Minibinder variants against Auxin-binding protein 1

The target is Auxin-binding protein 1 from Arabidopsis thaliana.

Target sequence: APCPINGLPIVRNISDLPQDNYGRPGLSHMTVAGSVLHGMKEVEIWLQTFAPGSETPIHRHSCEEVFVVLKGSGTLYLAETHGNFPGKPIEFPIFANSTIHIPINDAHQVKNTGHEDLQVLVIISRPPIKIFIYEDWFMPHTAARLKFPYYWDEQCIQESQKDEL

Starting binder: MTEGERLERIDELKFEMYDLIQEFNEAMRQFYKSKNRRMRAIAMEDAKRTIEEMKAVLAELQQLSDDGALLRKYEAIIKAFEELAKQ

Predicted structure:
């Protein structure tokens, strides 16, 4: 079943996992190891694929994040945390085998500025992820609004709600 | 630690506390919104973990800041959140 809770096999096939883009065009997201689906306490792992031109929001979070580019290329935009707002970001080209550590609370955005799919393996700490989203790089930090956690992997729980009565 | 470093660290801790307050409120909103027992348990665990993080932030602020009114405000918020999380 797509939502076995507790007792999940330790070895799992990623191709059996649900995809969800939460309404973000050009995104394909798979929860490789999630707090809802798999009982993860300390980390979550995601596989995300971005079509050319697609991008994340400008956002920050207090959890540690590492991602590894598996294929494709793109651009990381990163702003230092200090001051009242992020400010003009620094741009870093990213490509296959790039490994990125996002400093805690630094505002960042990933965009597929290439011509092929950009696929990244993402590791975050302290699930569920809590994301503060900016409309632009000059929005004050205190105006960024918490739009997550979506609990990326909660969808299958809602499909089996009668088991929770 | 220099005075500049102390003031910068105080500002960072206040920023972390601001975020943690929002995170607690969202965790409790998820707790009350959800009809699923497992999701309610996850949300409550998240809320309680957030309180422990707020306590750690306050403890460091107490070692660095002499703003008694601010410290008492944060203490009161944490206490109120602890009461909410007993539900």
């Amino acid at each position: 079943a797509p939502c076995p809770i507790n007792g999940l096999p330790i070895v799992r096939n990623i191709s059996d996992l649900p995809q969800d883009n939460y309404g973000r065009p050009g995104l394909s997201h798979m929860t490789v190891a999630g707090s809802v689906l798999h009982g993860m306490k300390e980390v979550e792992i995601w596989l995300q694929t971005f079509a050319p031109g697609s991008e994340t929001p400008i956002h920050r979070h207090s959890c540690e994040e590492v991602f590894v580019v598996l294929k494709g290329s793109g651009t990381l935009y990163l702003a230092e945390t200090h001051g009242n707002f992020p400010g003009k970001p620094i741009e870093f080209p990213i490509f296959a085998n790039s490994t990125i550590h996002i400093p805690i609370n630094d505002a960042h955005q990933v965009k597929n500025t290439g011509h092929e799919d950009l696929q990244v393996l993402v590791i975050i700490s302290r699930p569920p992820i809590k994301i503060f989203i900016y409309e632009d790089w000059f929005m004050p930090h205190t105006a960024a609004r918490l739009k997550f956690p979506y609990y990326w992997d909660e969808q299958c729980i809602q499909e089996s709600q009668k088991d929770e009565l | 630690m220099t005075e500049g470093e102390r003031l910068e660290r105080i500002d960072e801790l206040k920023f972390e506390m601001y975020d943690l307050i929002q995170e607690f409120n969202e965790a409790m909103r998820q707790f009350y919104k959800s009809k699923n027992r497992r999701m309610r348990a996850i949300a409550m665990e998240d809320a309680k973990r957030t309180i422990e993080e707020m306590k750690a932030v306050l403890a460091e602020l107490q070692q660095l800041s002499d703003d008694g009114a601010l410290l008492r405000k944060y203490e009161a918020i944490i206490k109120a959140f602890e009461e909410l999380a007993k539900q």

All structures and outcomes here are computed predictions, untested by experiment.

Step 1 makes the binder mutation R38->I, and predicted binding is about the same as for the start, which remains the reference. The arginine only grazes target N6 and V36, and the isoleucine only grazes target C3, P4 and I5.

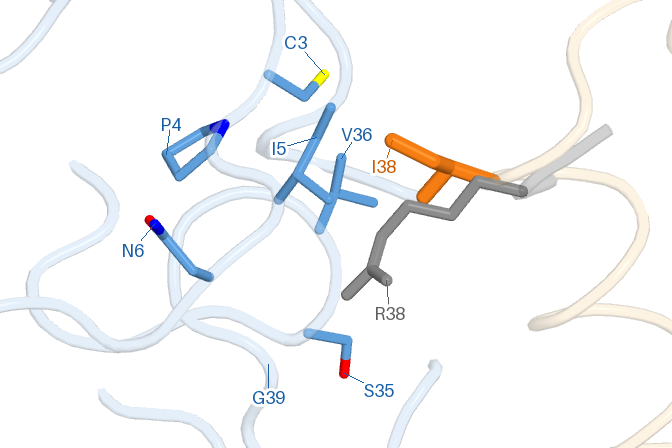
R38->I near target C3, P4, I5, N6 and V36, with the old side chain gray, the new one orange and target residues blue. In every panel, a dashed line is a polar contact in that particular model; only those that persist from model to model count as bonds in the text.

Step 2 combines E12->R and D19->S, which the model predicts greatly increase binding. Binder E12 has no steady partner, whereas R12 forms a salt bridge with target D106 and hydrogen bonds to the backbone of target T81 and I104. Binder S19 trades the aspartate's salt bridge with target R60 for a hydrogen bond and stays against target F132. This step cannot divide the credit. Both mutations enter the reference.

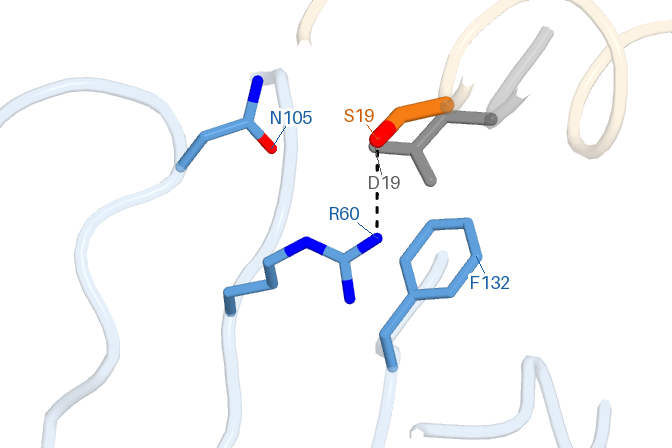
D19->S with target R60, N105 and F132.

Step 3 pairs Y18->H with M39->W, and modelled engagement is comparable to the reference. Binder position 18 loses its contact with target T142, while W39 exchanges target V36 for Y150 and keeps Y151 and I157. A loss and a gain may cancel. Neither mutation is kept.

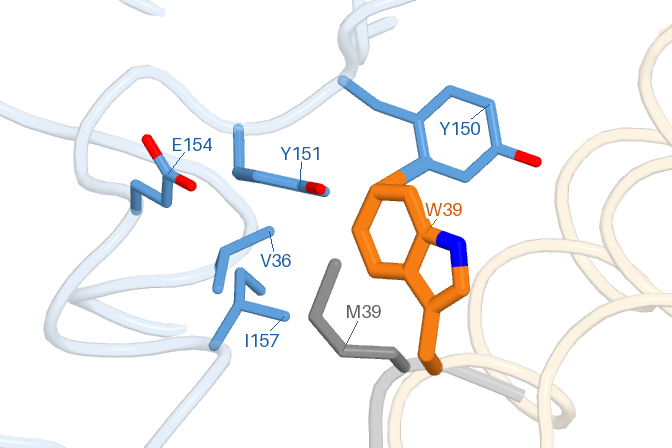
M39->W with target V36, Y150, Y151 and I157.

In step 4, the binder carrying Y18->L and E23->Q shows a loss of predicted affinity against the reference. Binder L18 no longer holds target T142. Binder Q23 keeps the hydrogen bond to target S62 but, being neutral, loses the salt bridge to target R126. Either loss could be responsible.

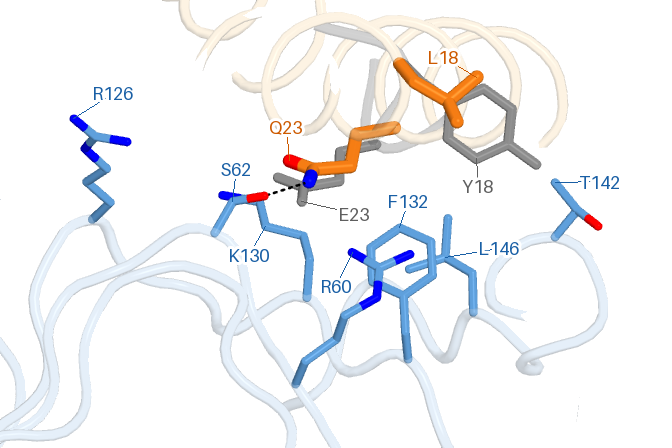
Y18->L and E23->Q with target S62, R126, K130, F132 and T142.

After E8->Y in step 5, computed binding is about the same, and the reference stands. Binder position 8 moves its hydrogen bond and packing from target H82 to target E80, apparently an even trade.

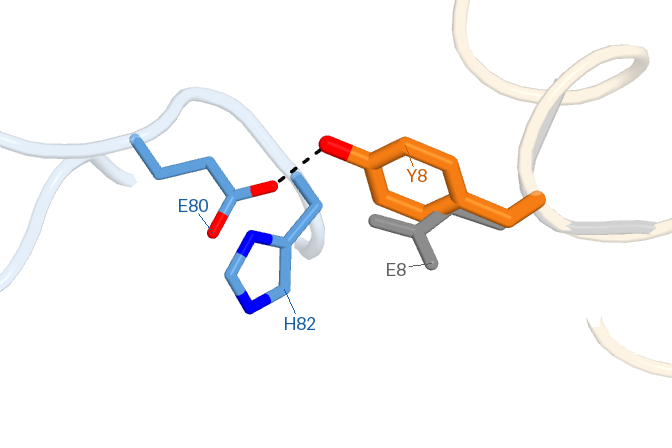
E8->Y with target E80 and H82.

Under L20->D and E26->Y in step 6, predicted binding is worse. Binder D20, like the leucine, only brushes target S62 and R126. Binder Y26 keeps target L146 and exchanges P149 for K130 and Y150. Elsewhere, binder E23 loses its salt bridge to target R126 and binder Y18 leaves target T142, so the bulky ring may disturb the fit, though neither mutation is tested alone.

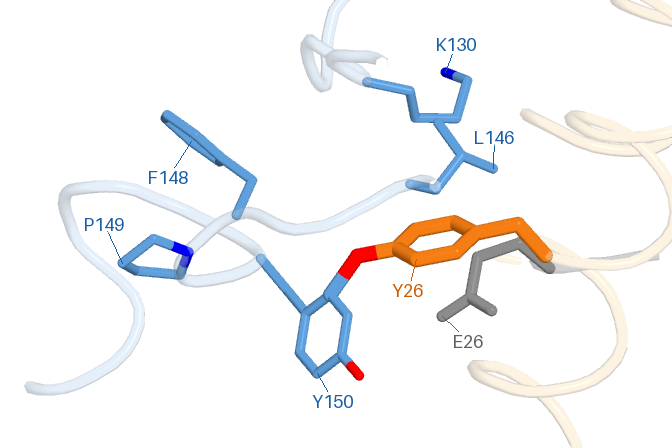
E26->Y with target K130, L146, P149 and Y150.

Step 7 introduces E23->Q and E53->Y, which according to the model probably decrease binding. Binder Y53 rests against target R126 as the glutamate does, while binder Q23 again lacks the salt bridge to that arginine. Together with step 4, this hints that the charge at position 23 is useful.

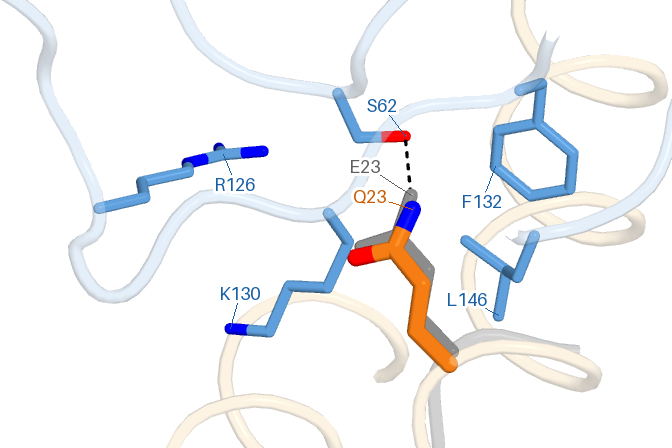
E23->Q with target S62, R126, K130 and F132.

Step 8 applies S19->D and A41->K, and modelled engagement falls far below the reference. Binder D19 regains the salt bridge to target R60, but a carboxylate may be costly to bury beside target F132. The new binder K41 also sits near the target's own K41, where repulsion is likely. The two effects cannot be separated.

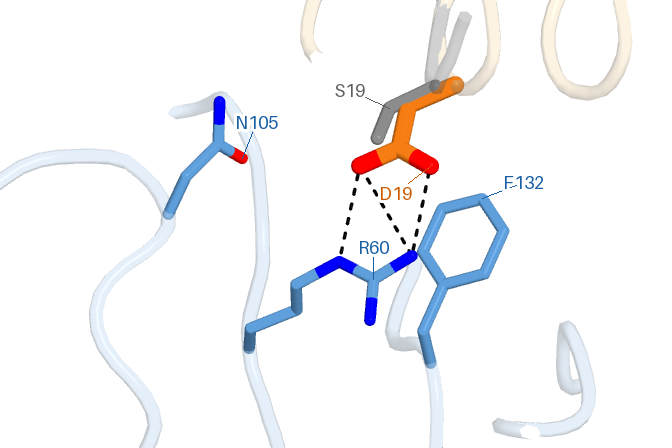
S19->D with target R60, N105 and F132.

In step 9, the binder carrying M39->F loses predicted affinity. The ring keeps target Y151 and I157 and reaches P149, but both it and binder I42 lose target V36. Rigid phenylalanine may fit this surface less well than flexible methionine.

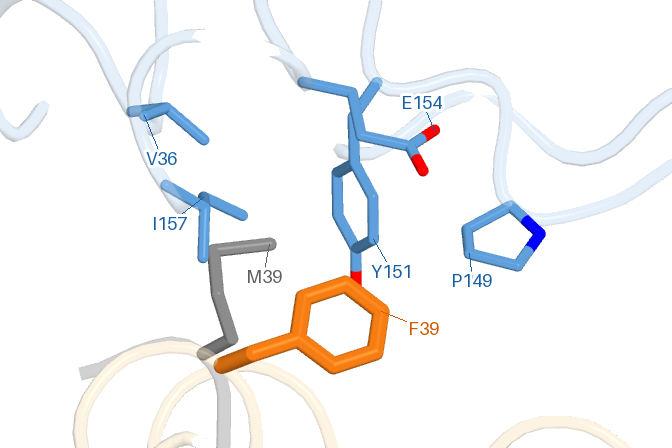
M39->F with target V36, P149, Y151 and I157.

After K35->H in step 10, expected binding is essentially unchanged, and the reference stays. This binder loop position skims target E164 as lysine and target D163 and L165 as histidine, so little seems to be at stake.

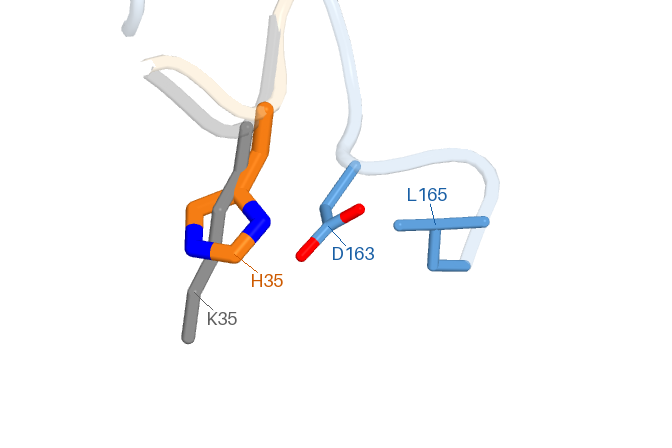
K35->H with target D163 and L165.

Under R12->Y in step 11, computed binding is worse. The tyrosine lies against target T81 and hydrogen bonds to target N105, but gives up the salt bridge to target D106 and the bonds to the target backbone. A long, positive hydrogen bond donor appears to suit this patch better.

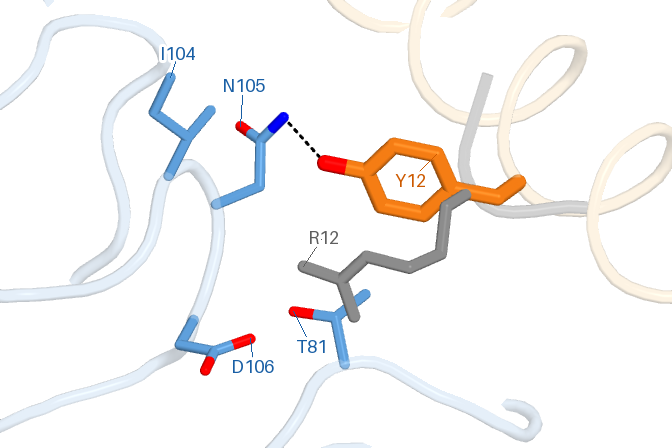
R12->Y with target T81, I104, N105 and D106.

Step 12 joins R12->E and M39->W, which in the model leave binding about the same. Binder E12 loses the arginine's contacts and merely brushes target H82. Binder W39 lies against target F148, Y150 and I157, and its broad ring may make up the difference. The pair is not kept.

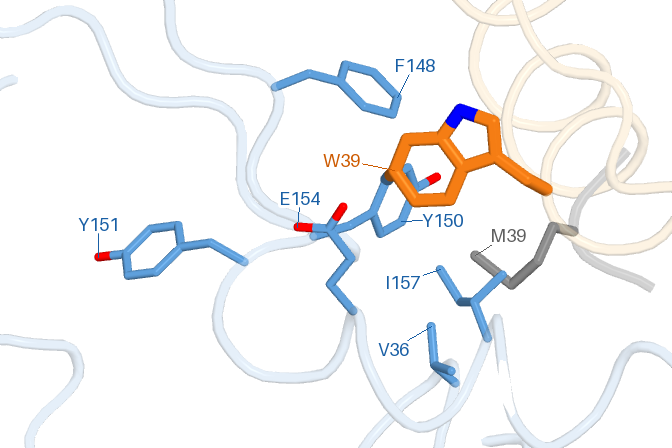
M39->W with target V36, F148, Y150, Y151 and I157.

Step 13 makes S19->H and D46->W, and predicted engagement drops sharply. Binder H19 still hydrogen bonds to target R60 but leaves target F132 for N105 and H141. Binder W46 reaches target L146 and F148 at the cost of the salt bridge to target K130. The whole binder shifts, suggesting that one or both larger side chains do not fit the earlier arrangement.

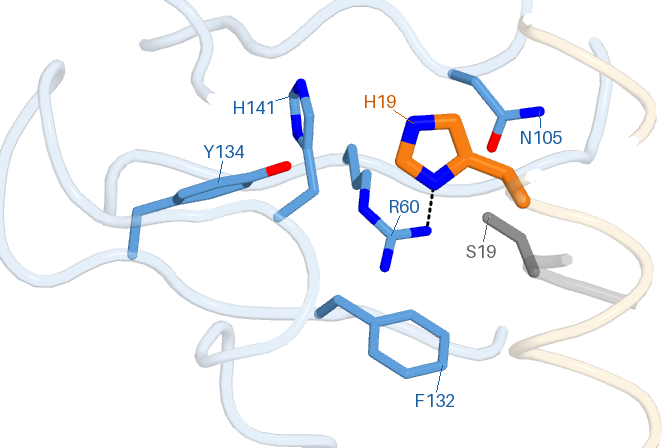
S19->H with target R60, N105, F132 and H141.

In step 14, the binder carrying R37->E and F81->Y shows no clear change in predicted affinity, so the reference holds. Binder position 37 gives up only glancing contact with target E164 and L165. Binder position 81, on the third helix, has no steady target contact in either form.

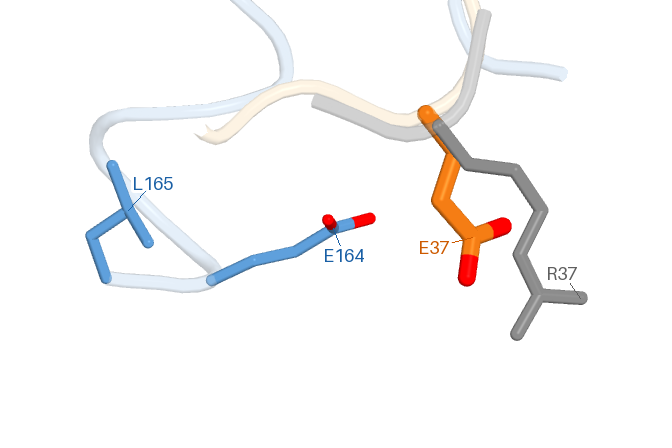
R37->E with target E164 and L165.

After R12->E alone in step 15, modelled binding is weaker. The salt bridge to target D106 and the hydrogen bonds to the backbone of target T81 and I104 disappear. This isolates a contribution from binder R12 and supports the idea that W39 compensates in step 12.

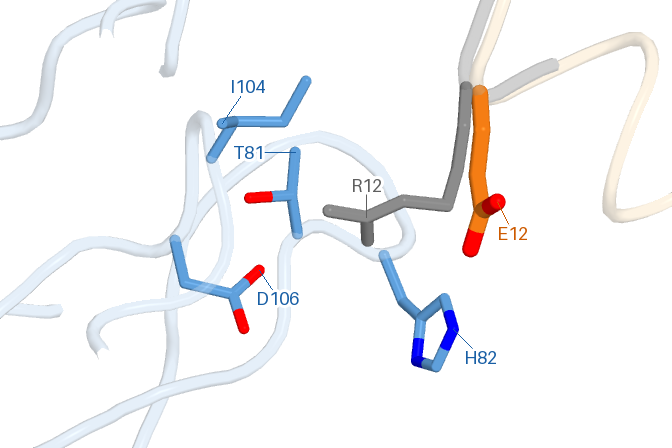
R12->E with target T81, H82, I104 and D106.

Under S19->Q in step 16, predicted binding is worse. Glutamine keeps the hydrogen bond to target R60 and the contact with target F132, so its own contacts do not explain the drop. Binder E23 loses target F132, however, which may reflect crowding by the longer side chain.

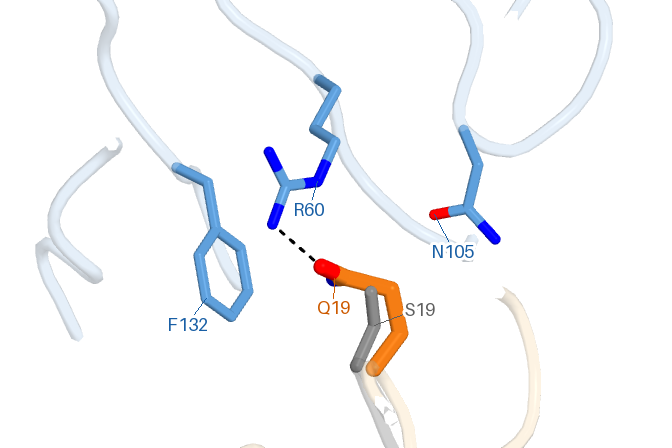
S19->Q with target R60, N105 and F132.

Step 17 makes F15->L, which the model predicts increases binding. Binder L15 keeps target R60 and H141 while releasing T81 and N105. Nearby, binder Y18 gains a hydrogen bond to the backbone of target T142, so the smaller side chain may let the first helix settle better. The mutation joins R12 and S19 in the reference.

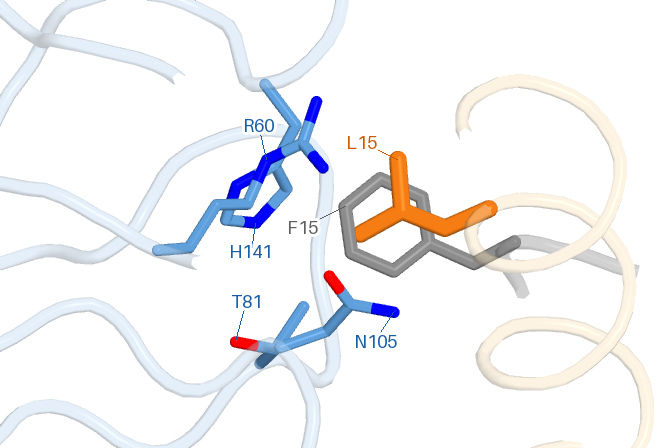
F15->L with target R60, T81, N105 and H141.

Step 18 pairs K35->R with I77->T, and computed engagement is comparable to the reference. Binder position 35 moves its backbone hydrogen bond from target L165 to D163 and meets the like-charged target K162. Binder position 77 has no steady target partner before or after. Neither mutation is kept.

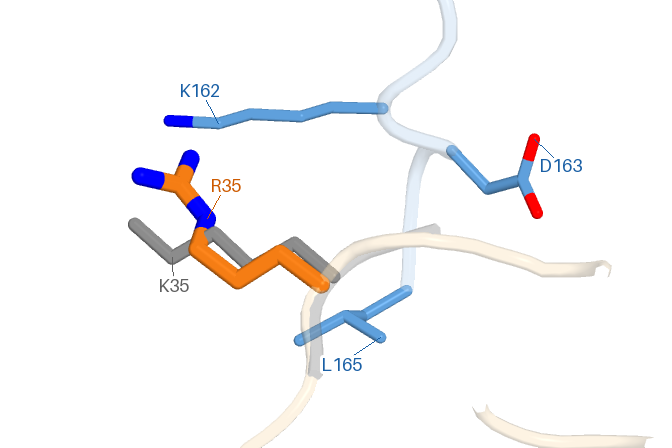
K35->R with target K162, D163 and L165.

In step 19, the binder carrying L20->Y and M39->W gains predicted affinity over the reference. Binder Y20 rests on target S62, which the leucine hardly reaches. Binder W39 leaves target V36 and Y151 and spreads across P128, F148, P149 and I157, while binder Q30 gains a hydrogen bond to the backbone of target F148. Either mutation may contribute, and both are kept.

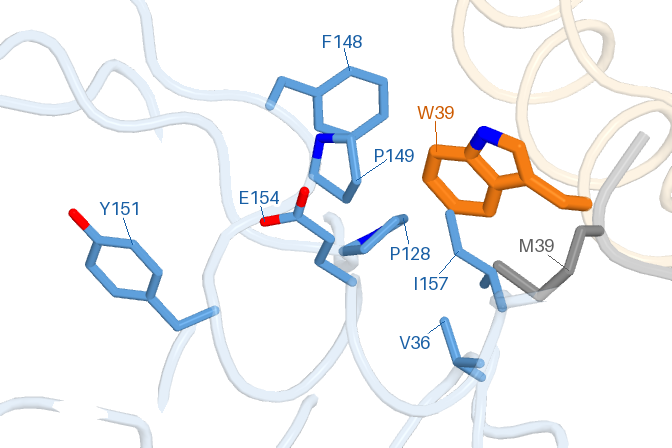
M39->W with target V36, P128, F148, P149, Y151 and I157.

The best design carries E12->R, F15->L, D19->S, L20->Y and M39->W, and is predicted to bind far better than the start.

Final binder: MTEGERLERIDRLKLEMYSYIQEFNEAMRQFYKSKNRRWRAIAMEDAKRTIEEMKAVLAELQQLSDDGALLRKYEAIIKAFEELAKQ

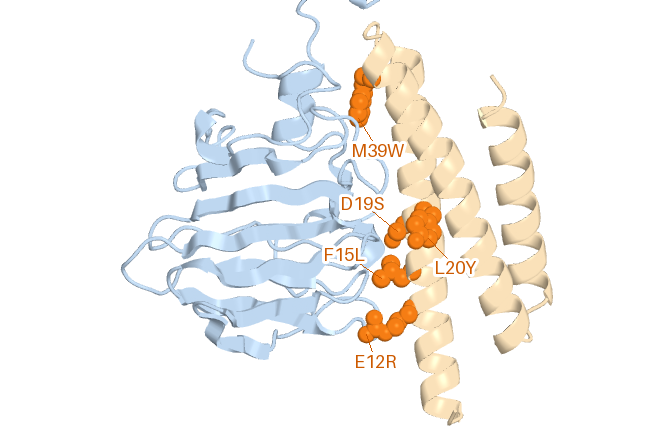
The final complex, with the target pale blue, the binder pale orange and side chains that differ from the start as orange spheres.

On the binder's first helix, the predictions favor arginine at 12 facing target D106, and leucine over phenylalanine at 15 against target R60 and H141. At 19 they favor a small, neutral hydrogen bonding residue, serine, beside target R60 and F132. Single mutations support each of these choices. Tyrosine at 20 against target S62, and tryptophan at 39 on the second helix against target P128, F148, P149 and I157, are favored only on evidence from paired mutations. The same caution applies to keeping binder Y18 on target T142, and the acidic binder E23 and D46 opposite target R126 and K130.

The predictions disfavor glutamate or tyrosine at binder position 12, glutamine at 19 and phenylalanine at 39. Less certainly, they argue against aspartate or histidine at 19, bulky rings replacing the acids at 26 and 46, and a positive charge beside target K41. The substitutions tried at binder positions 8, 35, 37, 38, 77 and 81 make little predicted difference.